Substitutions in a nanobody directed at a Pseudoalteromonas globin domain-containing protein

The site posed a problem of mixed chemistry: nonpolar and aromatic side chains lay among charged and polar ones on a largely helical surface. A binder had to cover the greasy parts without burying polar groups that then lacked partners. The target was a globin domain-containing protein from Pseudoalteromonas, possibly one domain of it, and the binder was a 122-residue nanobody. All structures and outcomes were computed rather than measured, with each change in binding inferred from a model's assessment of the interface.

Target sequence: MSLSTAQKRLLQQNIKHLKPNFHQFTLQFHTLANKHSLHMTLPSQESINRRSYLLFCALNKVVMHLDDLKQVTPFIEYLANNLSFLNVTSQDIDNLTNAFMKTVESMQEPMSEQLKDAWQLATRLFANIVKCYLFSYSNVIPLQDNFAVRRTS

Starting binder sequence: QVQLVESGGGLVQPGGSLRLSCAASGFTSDAIIIGWYRQAPGKQRELVARFIAGVIKEYADSVKGRFTISGDNAKNTVYLQMNSLKPEDTAVYYCNAKEYPSSTGRGADEYWGQGTQVTVSS

Residues were numbered sequentially along each chain, not by an antibody scheme. In the starting model, the binder's first complementarity-determining loop (CDR1) placed Ala31 against target Asn128 and Lys131, and Ile33 against Cys132. In CDR2, Ile52, Ala53, Val55 and Ile56 together covered target Leu69, Asn128, Ile129, Cys132 and Tyr133. In CDR3, Tyr100 lay against target Cys132, Phe135 and Ser136, and Pro101 against Ser90. Framework Asn73 formed a hydrogen bond to the backbone of target Met1. All substitutions were in the binder, each made on the running best, which was initially this starting design.

For p.Lys98Gln, the predicted call was much worse. Lys98, in CDR3, had made no consistent contact with the target, and the glutamine variant could not be placed reliably. The lysine may have supported the loop's shape or supplied a useful charge, but the contacts did not explain the loss.

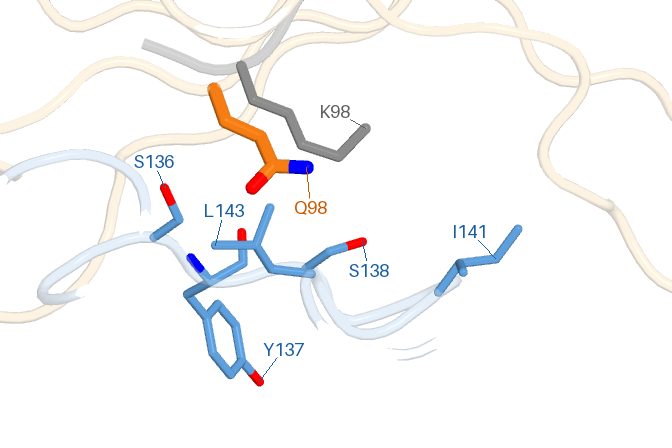
The p.Lys98Gln site near target Ser136, Tyr137, Ser138, Ile141 and Leu143, with the old side chain gray, the new one orange and target residues blue. These views use one predicted model apiece and draw its polar contacts as dashes; the discussion ignores those that don't recur across predictions.

With p.Ile52Arg on the binder, predicted affinity fell sharply relative to the running best. Ile52, in CDR2, had rested against target Cys132 and Tyr133, whereas the arginine variant had no dependable binding geometry. A long, charged side chain was probably ill suited to a spot that a compact hydrocarbon had filled.

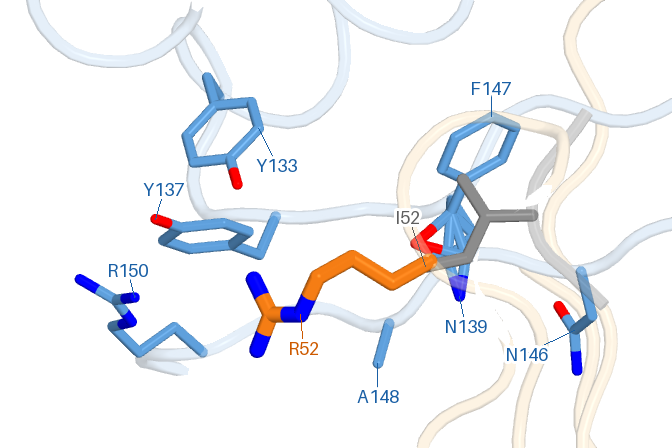
The p.Ile52Arg site with target Tyr133, Tyr137, Asn139, Asn146 and Phe147.

Carrying p.Ile56Tyr, the binder formed a modelled interaction far weaker than that of the running best. Ile56, also in CDR2, had met target Leu69 and Ile129 in a purely aliphatic contact. With tyrosine the placement became uncertain, suggesting that a broad, rigid ring with a polar tip fitted these partners poorly.

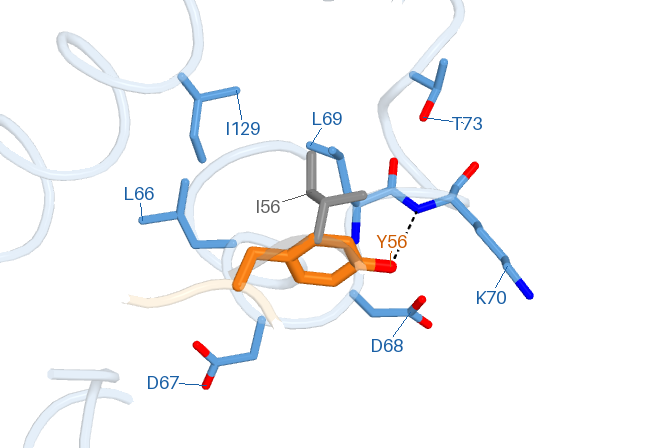
The p.Ile56Tyr site with target Leu66, Leu69, Lys70, Thr73 and Ile129.

The substitution p.Asp30Val was predicted to make the binder bind much worse. Asp30, in CDR1, had only grazed target Met1, Arg124 and Asn128, yet the valine variant yielded no trustworthy complex. The carboxylate may have complemented the nearby arginine or helped shape its own loop, and valine could do neither in the same way.

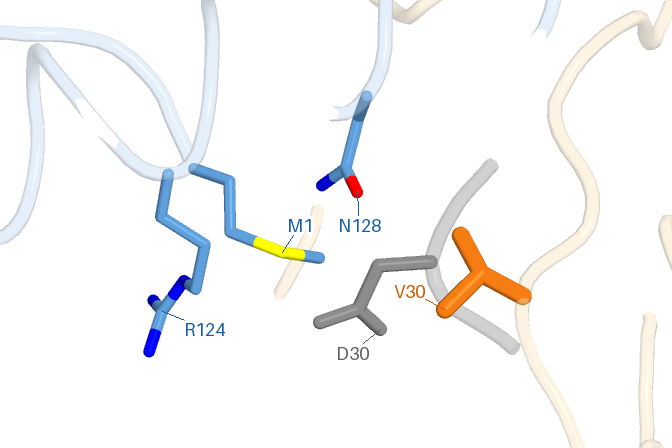
The p.Asp30Val variant laid onto the earlier design's pose, with target Met1, Arg124 and Asn128.

The computed effect of p.Gly107Leu on binding was roughly neutral. Gly107, in CDR3, had lightly brushed target Phe135 and Tyr137, and leucine found no lasting partner. The binder moved, bringing its Val55 against target Leu125 and its Arg106 against Phe135, while Pro101 left target Ser90. These changes may have offset one another, and the substitution was not retained.

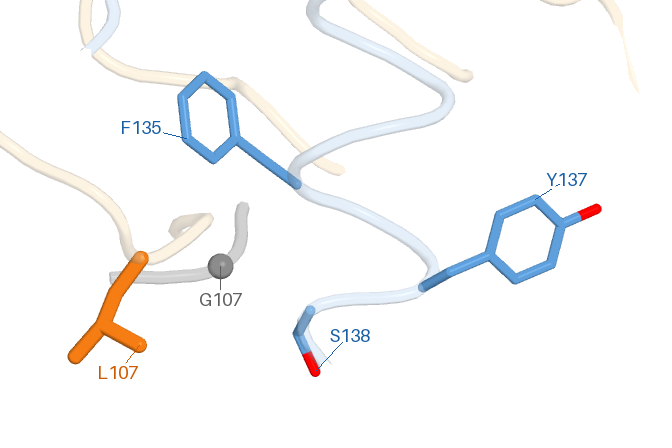
The p.Gly107Leu site with target Phe135, Tyr137 and Ser138.

The net prediction for p.Ile33Met was essentially unaffected binding. Both isoleucine and methionine at this CDR1 position lay against target Cys132, although the binder settled somewhat differently. One nonpolar side chain apparently stood in for the other without adding anything, and Ile33 was kept.

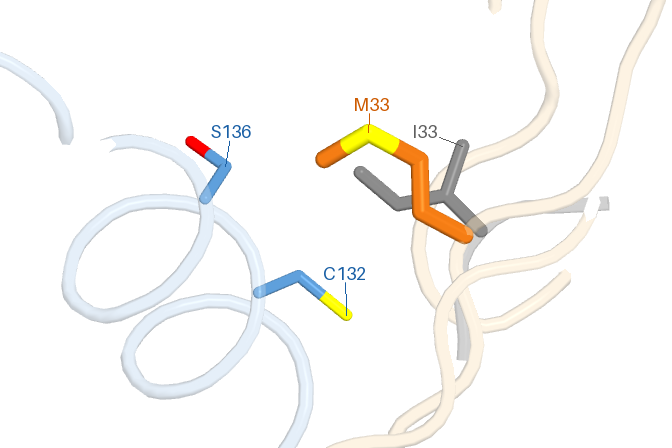
The p.Ile33Met site with target Cys132 and Ser136.

For p.Ile52Pro, the computed call was much worse. No reliable complex replaced the one in which Ile52 had met target Cys132 and Tyr133. Proline is nonpolar, but it is short and constrains the backbone. Together with the arginine result, this suggested that the position depended on shape and reach as well as nonpolar character.

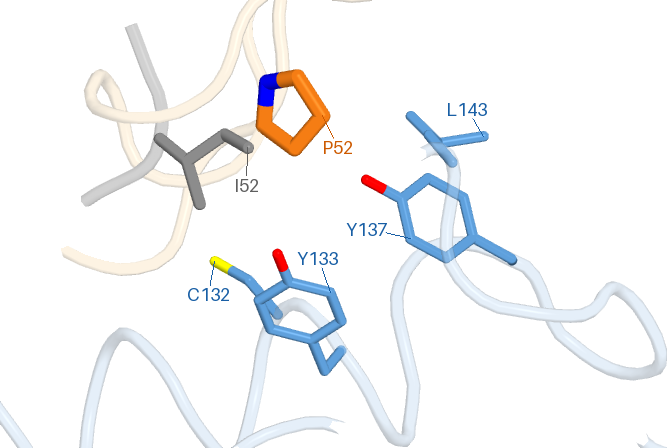
The p.Ile52Pro site with target Cys132, Tyr133, Tyr137 and Leu143.

With p.Glu110Phe, predicted affinity decreased relative to the running best. Glu110, in CDR3, had held no persistent target contact, and phenylalanine made only a glancing one with target Val149. The binder shifted and its Asp30 gained a salt bridge with target Arg124, but this did not rescue the design. Leaving a large nonpolar ring with so little to cover may have been costly.

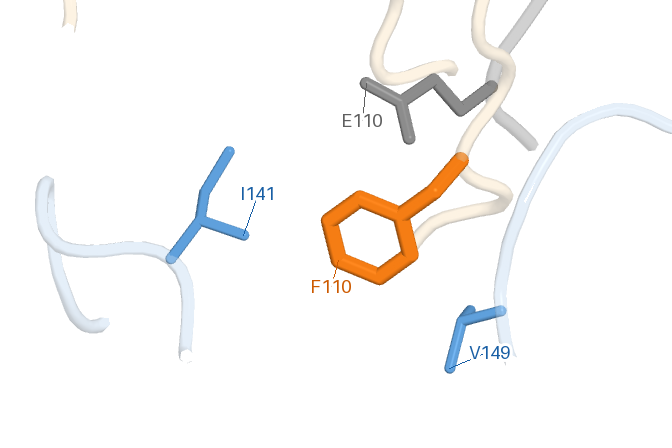
The p.Glu110Phe site with target Ile141 and Val149.

Carrying p.Ile56Gln and p.Glu58Tyr, the binder was expected to interact far more weakly than the running best, and it could not be positioned with confidence. In CDR2, Ile56 had covered target Leu69 and Ile129, and Glu58 had just reached Tyr133. A polar amide in the aliphatic contact was a plausible cause, consistent with the earlier tyrosine result at position 56, but the effects of the two substitutions could not be separated.

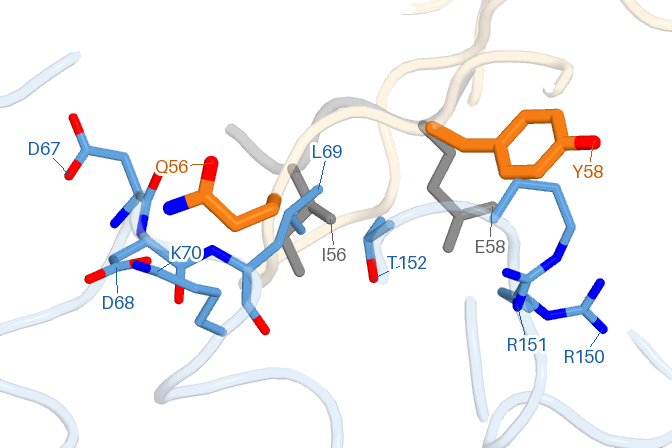
The p.Ile56Gln and p.Glu58Tyr variant laid onto the earlier design's pose, with target Asp67, Asp68, Leu69, Lys70 and Arg150.

The substitution p.Tyr100Phe was predicted to make the binder bind better. Phenylalanine at this CDR3 position kept the tyrosine's partners, target Cys132, Phe135 and Ser136, while the binder adjusted its seating. Since only the hydroxyl was removed, the ring may have settled more easily without a polar group to accommodate. This design became the running best.

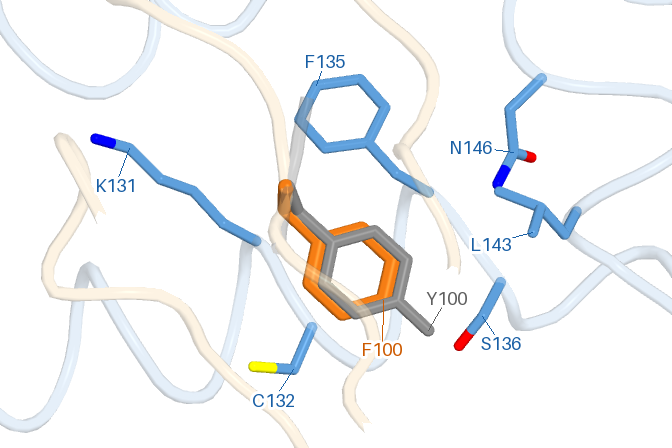
The p.Tyr100Phe site with target Lys131, Cys132, Phe135 and Ser136.

The combined effect of p.Gly105Phe and p.Arg106Leu on modelled binding was detrimental. In CDR3, phenylalanine skimmed target Phe135 just as glycine had, and leucine lost the arginine's faint contact with target Asn87. As the binder moved, its Val55 exchanged target Leu69 for Leu125. Neither new nonpolar side chain found a real surface to cover, which may explain the decline, and the pair was dropped.

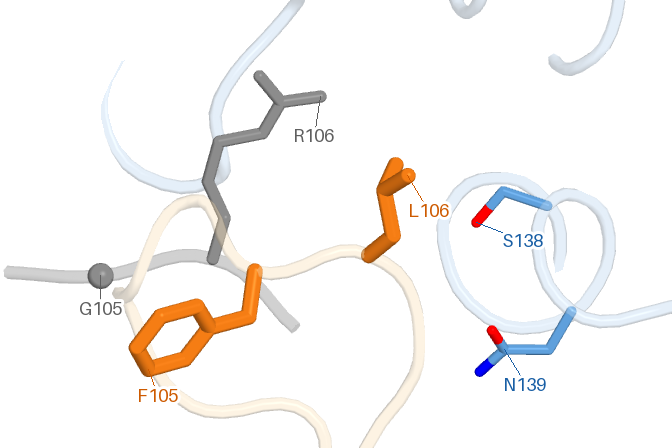
The p.Gly105Phe and p.Arg106Leu sites, with the old binder laid onto the new pose, near target Ser138 and Asn139.

The net prediction for p.Ile32Pro with p.Thr104Pro was much poorer binding, and the complex was ill defined. Ile32, in CDR1, had been marginally in touch with target Cys132, and Thr104, in CDR3, had no regular partner. Little direct contact was at stake, so distortion of one or both loops by proline seemed the likelier cause.

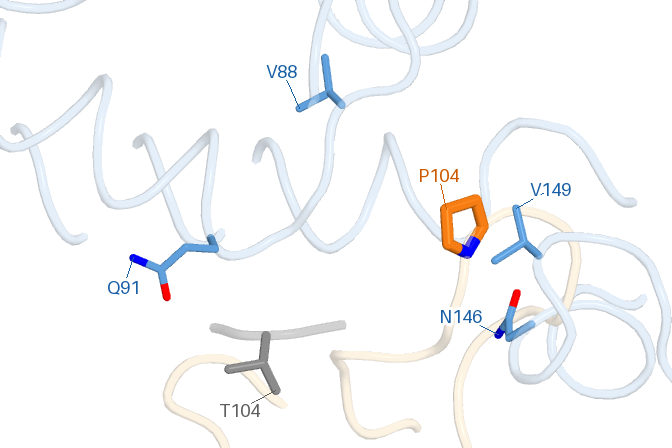
The p.Thr104Pro site in the variant laid onto the earlier design's pose, with target Val88, Gln91, Asn146 and Val149.

For p.Asp30Phe with p.Ala53Leu, the predicted call was much worse, with no credible placement. Asp30 had been at the fringe of target Asn128, while Ala53, in CDR2, had sat directly against Asn128 and Ile129. Leucine may have crowded the target helix there. However, replacing Asp30 with a nonpolar residue had already been damaging by itself, so the loss could not be assigned to position 53.

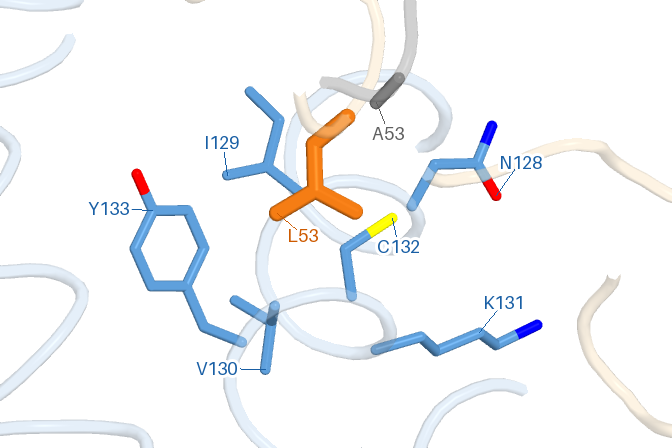
The p.Ala53Leu site in the variant laid onto the earlier design's pose, with target Asn128, Ile129, Cys132 and Tyr133.

With p.Gly105Pro and p.Asp109Tyr, both in CDR3, predicted affinity increased relative to the running best. Whereas Gly105 had only brushed target Phe135, proline lay against Thr89 and formed a backbone-to-backbone hydrogen bond with Ser90. Position 109 had no stable contact before or after. In the shifted complex, binder Ser102 formed a hydrogen bond to target Asp94, binder Arg106 formed one to the backbone of Asn87, and binder Val55 traded target Leu69 for Leu125. Proline may have held the loop in a shape suited to these polar partners, although neither substitution was tested alone. Both were carried forward.

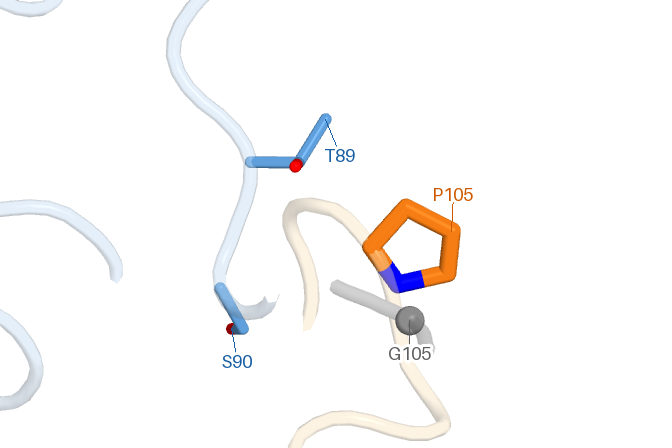
The p.Gly105Pro site with target Thr89 and Ser90.

Carrying p.Thr104Leu, the binder formed a modelled interaction stronger than that of the running best. Threonine at this CDR3 position had by now come into slight contact with target Ser90, whereas leucine rested against Ile141. Binder Lys98 also gained contact with target Val140, while a backbone hydrogen bond between binder Arg106 and target Ser138 was lost. The longer aliphatic side chain appeared to have found a matching nonpolar partner on a target strand, and it was retained.

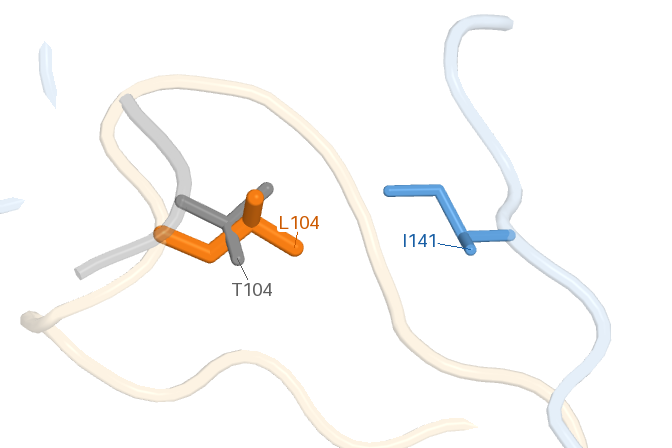
The p.Thr104Leu site with target Ile141.

The substitution p.Lys57Arg was predicted to leave the binder binding about as before. Lys57, in CDR2, had been at the edge of target Lys70, and arginine made no sustained contact. Exchanging one positive side chain for another at the periphery apparently mattered little, and lysine was kept.

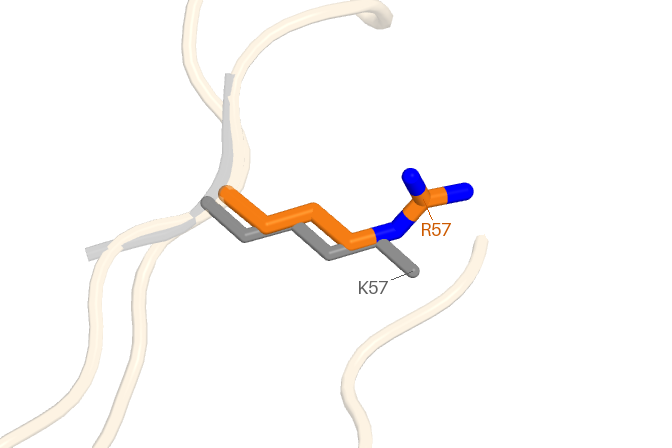
The p.Lys57Arg site, with no target residue close enough to be drawn.

The overall best design combined p.Tyr100Phe, p.Thr104Leu, p.Gly105Pro and p.Asp109Tyr, all in CDR3. It was predicted to bind far better than the starting design, and its interface was modelled with confidence.

Final binder sequence: QVQLVESGGGLVQPGGSLRLSCAASGFTSDAIIIGWYRQAPGKQRELVARFIAGVIKEYADSVKGRFTISGDNAKNTVYLQMNSLKPEDTAVYYCNAKEFPSSLPRGAYEYWGQGTQVTVSS

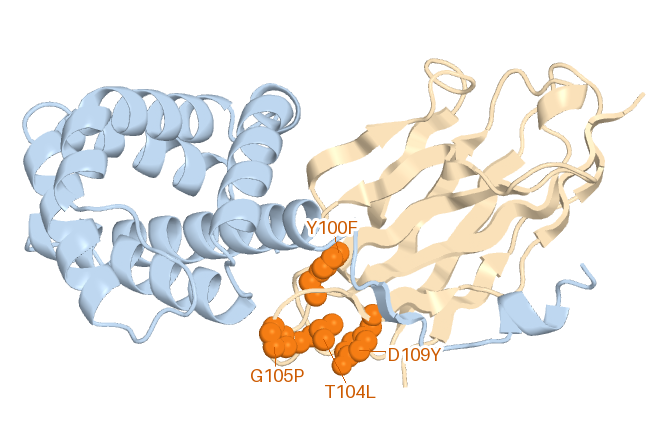
The final complex, with the target pale blue, the binder pale orange and side chains that differ from the start as orange spheres.

Overall, the predictions favored a nonpolar core over target Leu69, Ile129, Cys132 and Tyr133. On the binder, this meant branched aliphatic side chains at 52 and 56, alongside the small Ala53 and Val55, with either isoleucine or methionine at 33. Position 100 did better with a plain aromatic ring against target Cys132 and Phe135 than with a hydroxylated one.

They also favored a CDR3 that engaged the target beyond this core. In the final model, binder Leu104 met target Ile141 and binder Pro105 met Thr89 and Ser90, while Ser102 and Arg106 supplied hydrogen bonds nearby. Binder Ala108 and Glu110 made backbone hydrogen bonds along target Asn139, Ile141 and Leu143, and Tyr109 now lay against Ile141 and Leu143.

The predictions disfavored arginine or proline at binder position 52, tyrosine at 56, and large nonpolar side chains with little to cover, as at 110. They also argued for keeping Asp30 and Lys98, whose replacement was costly even though they had made little or no contact in the starting complex.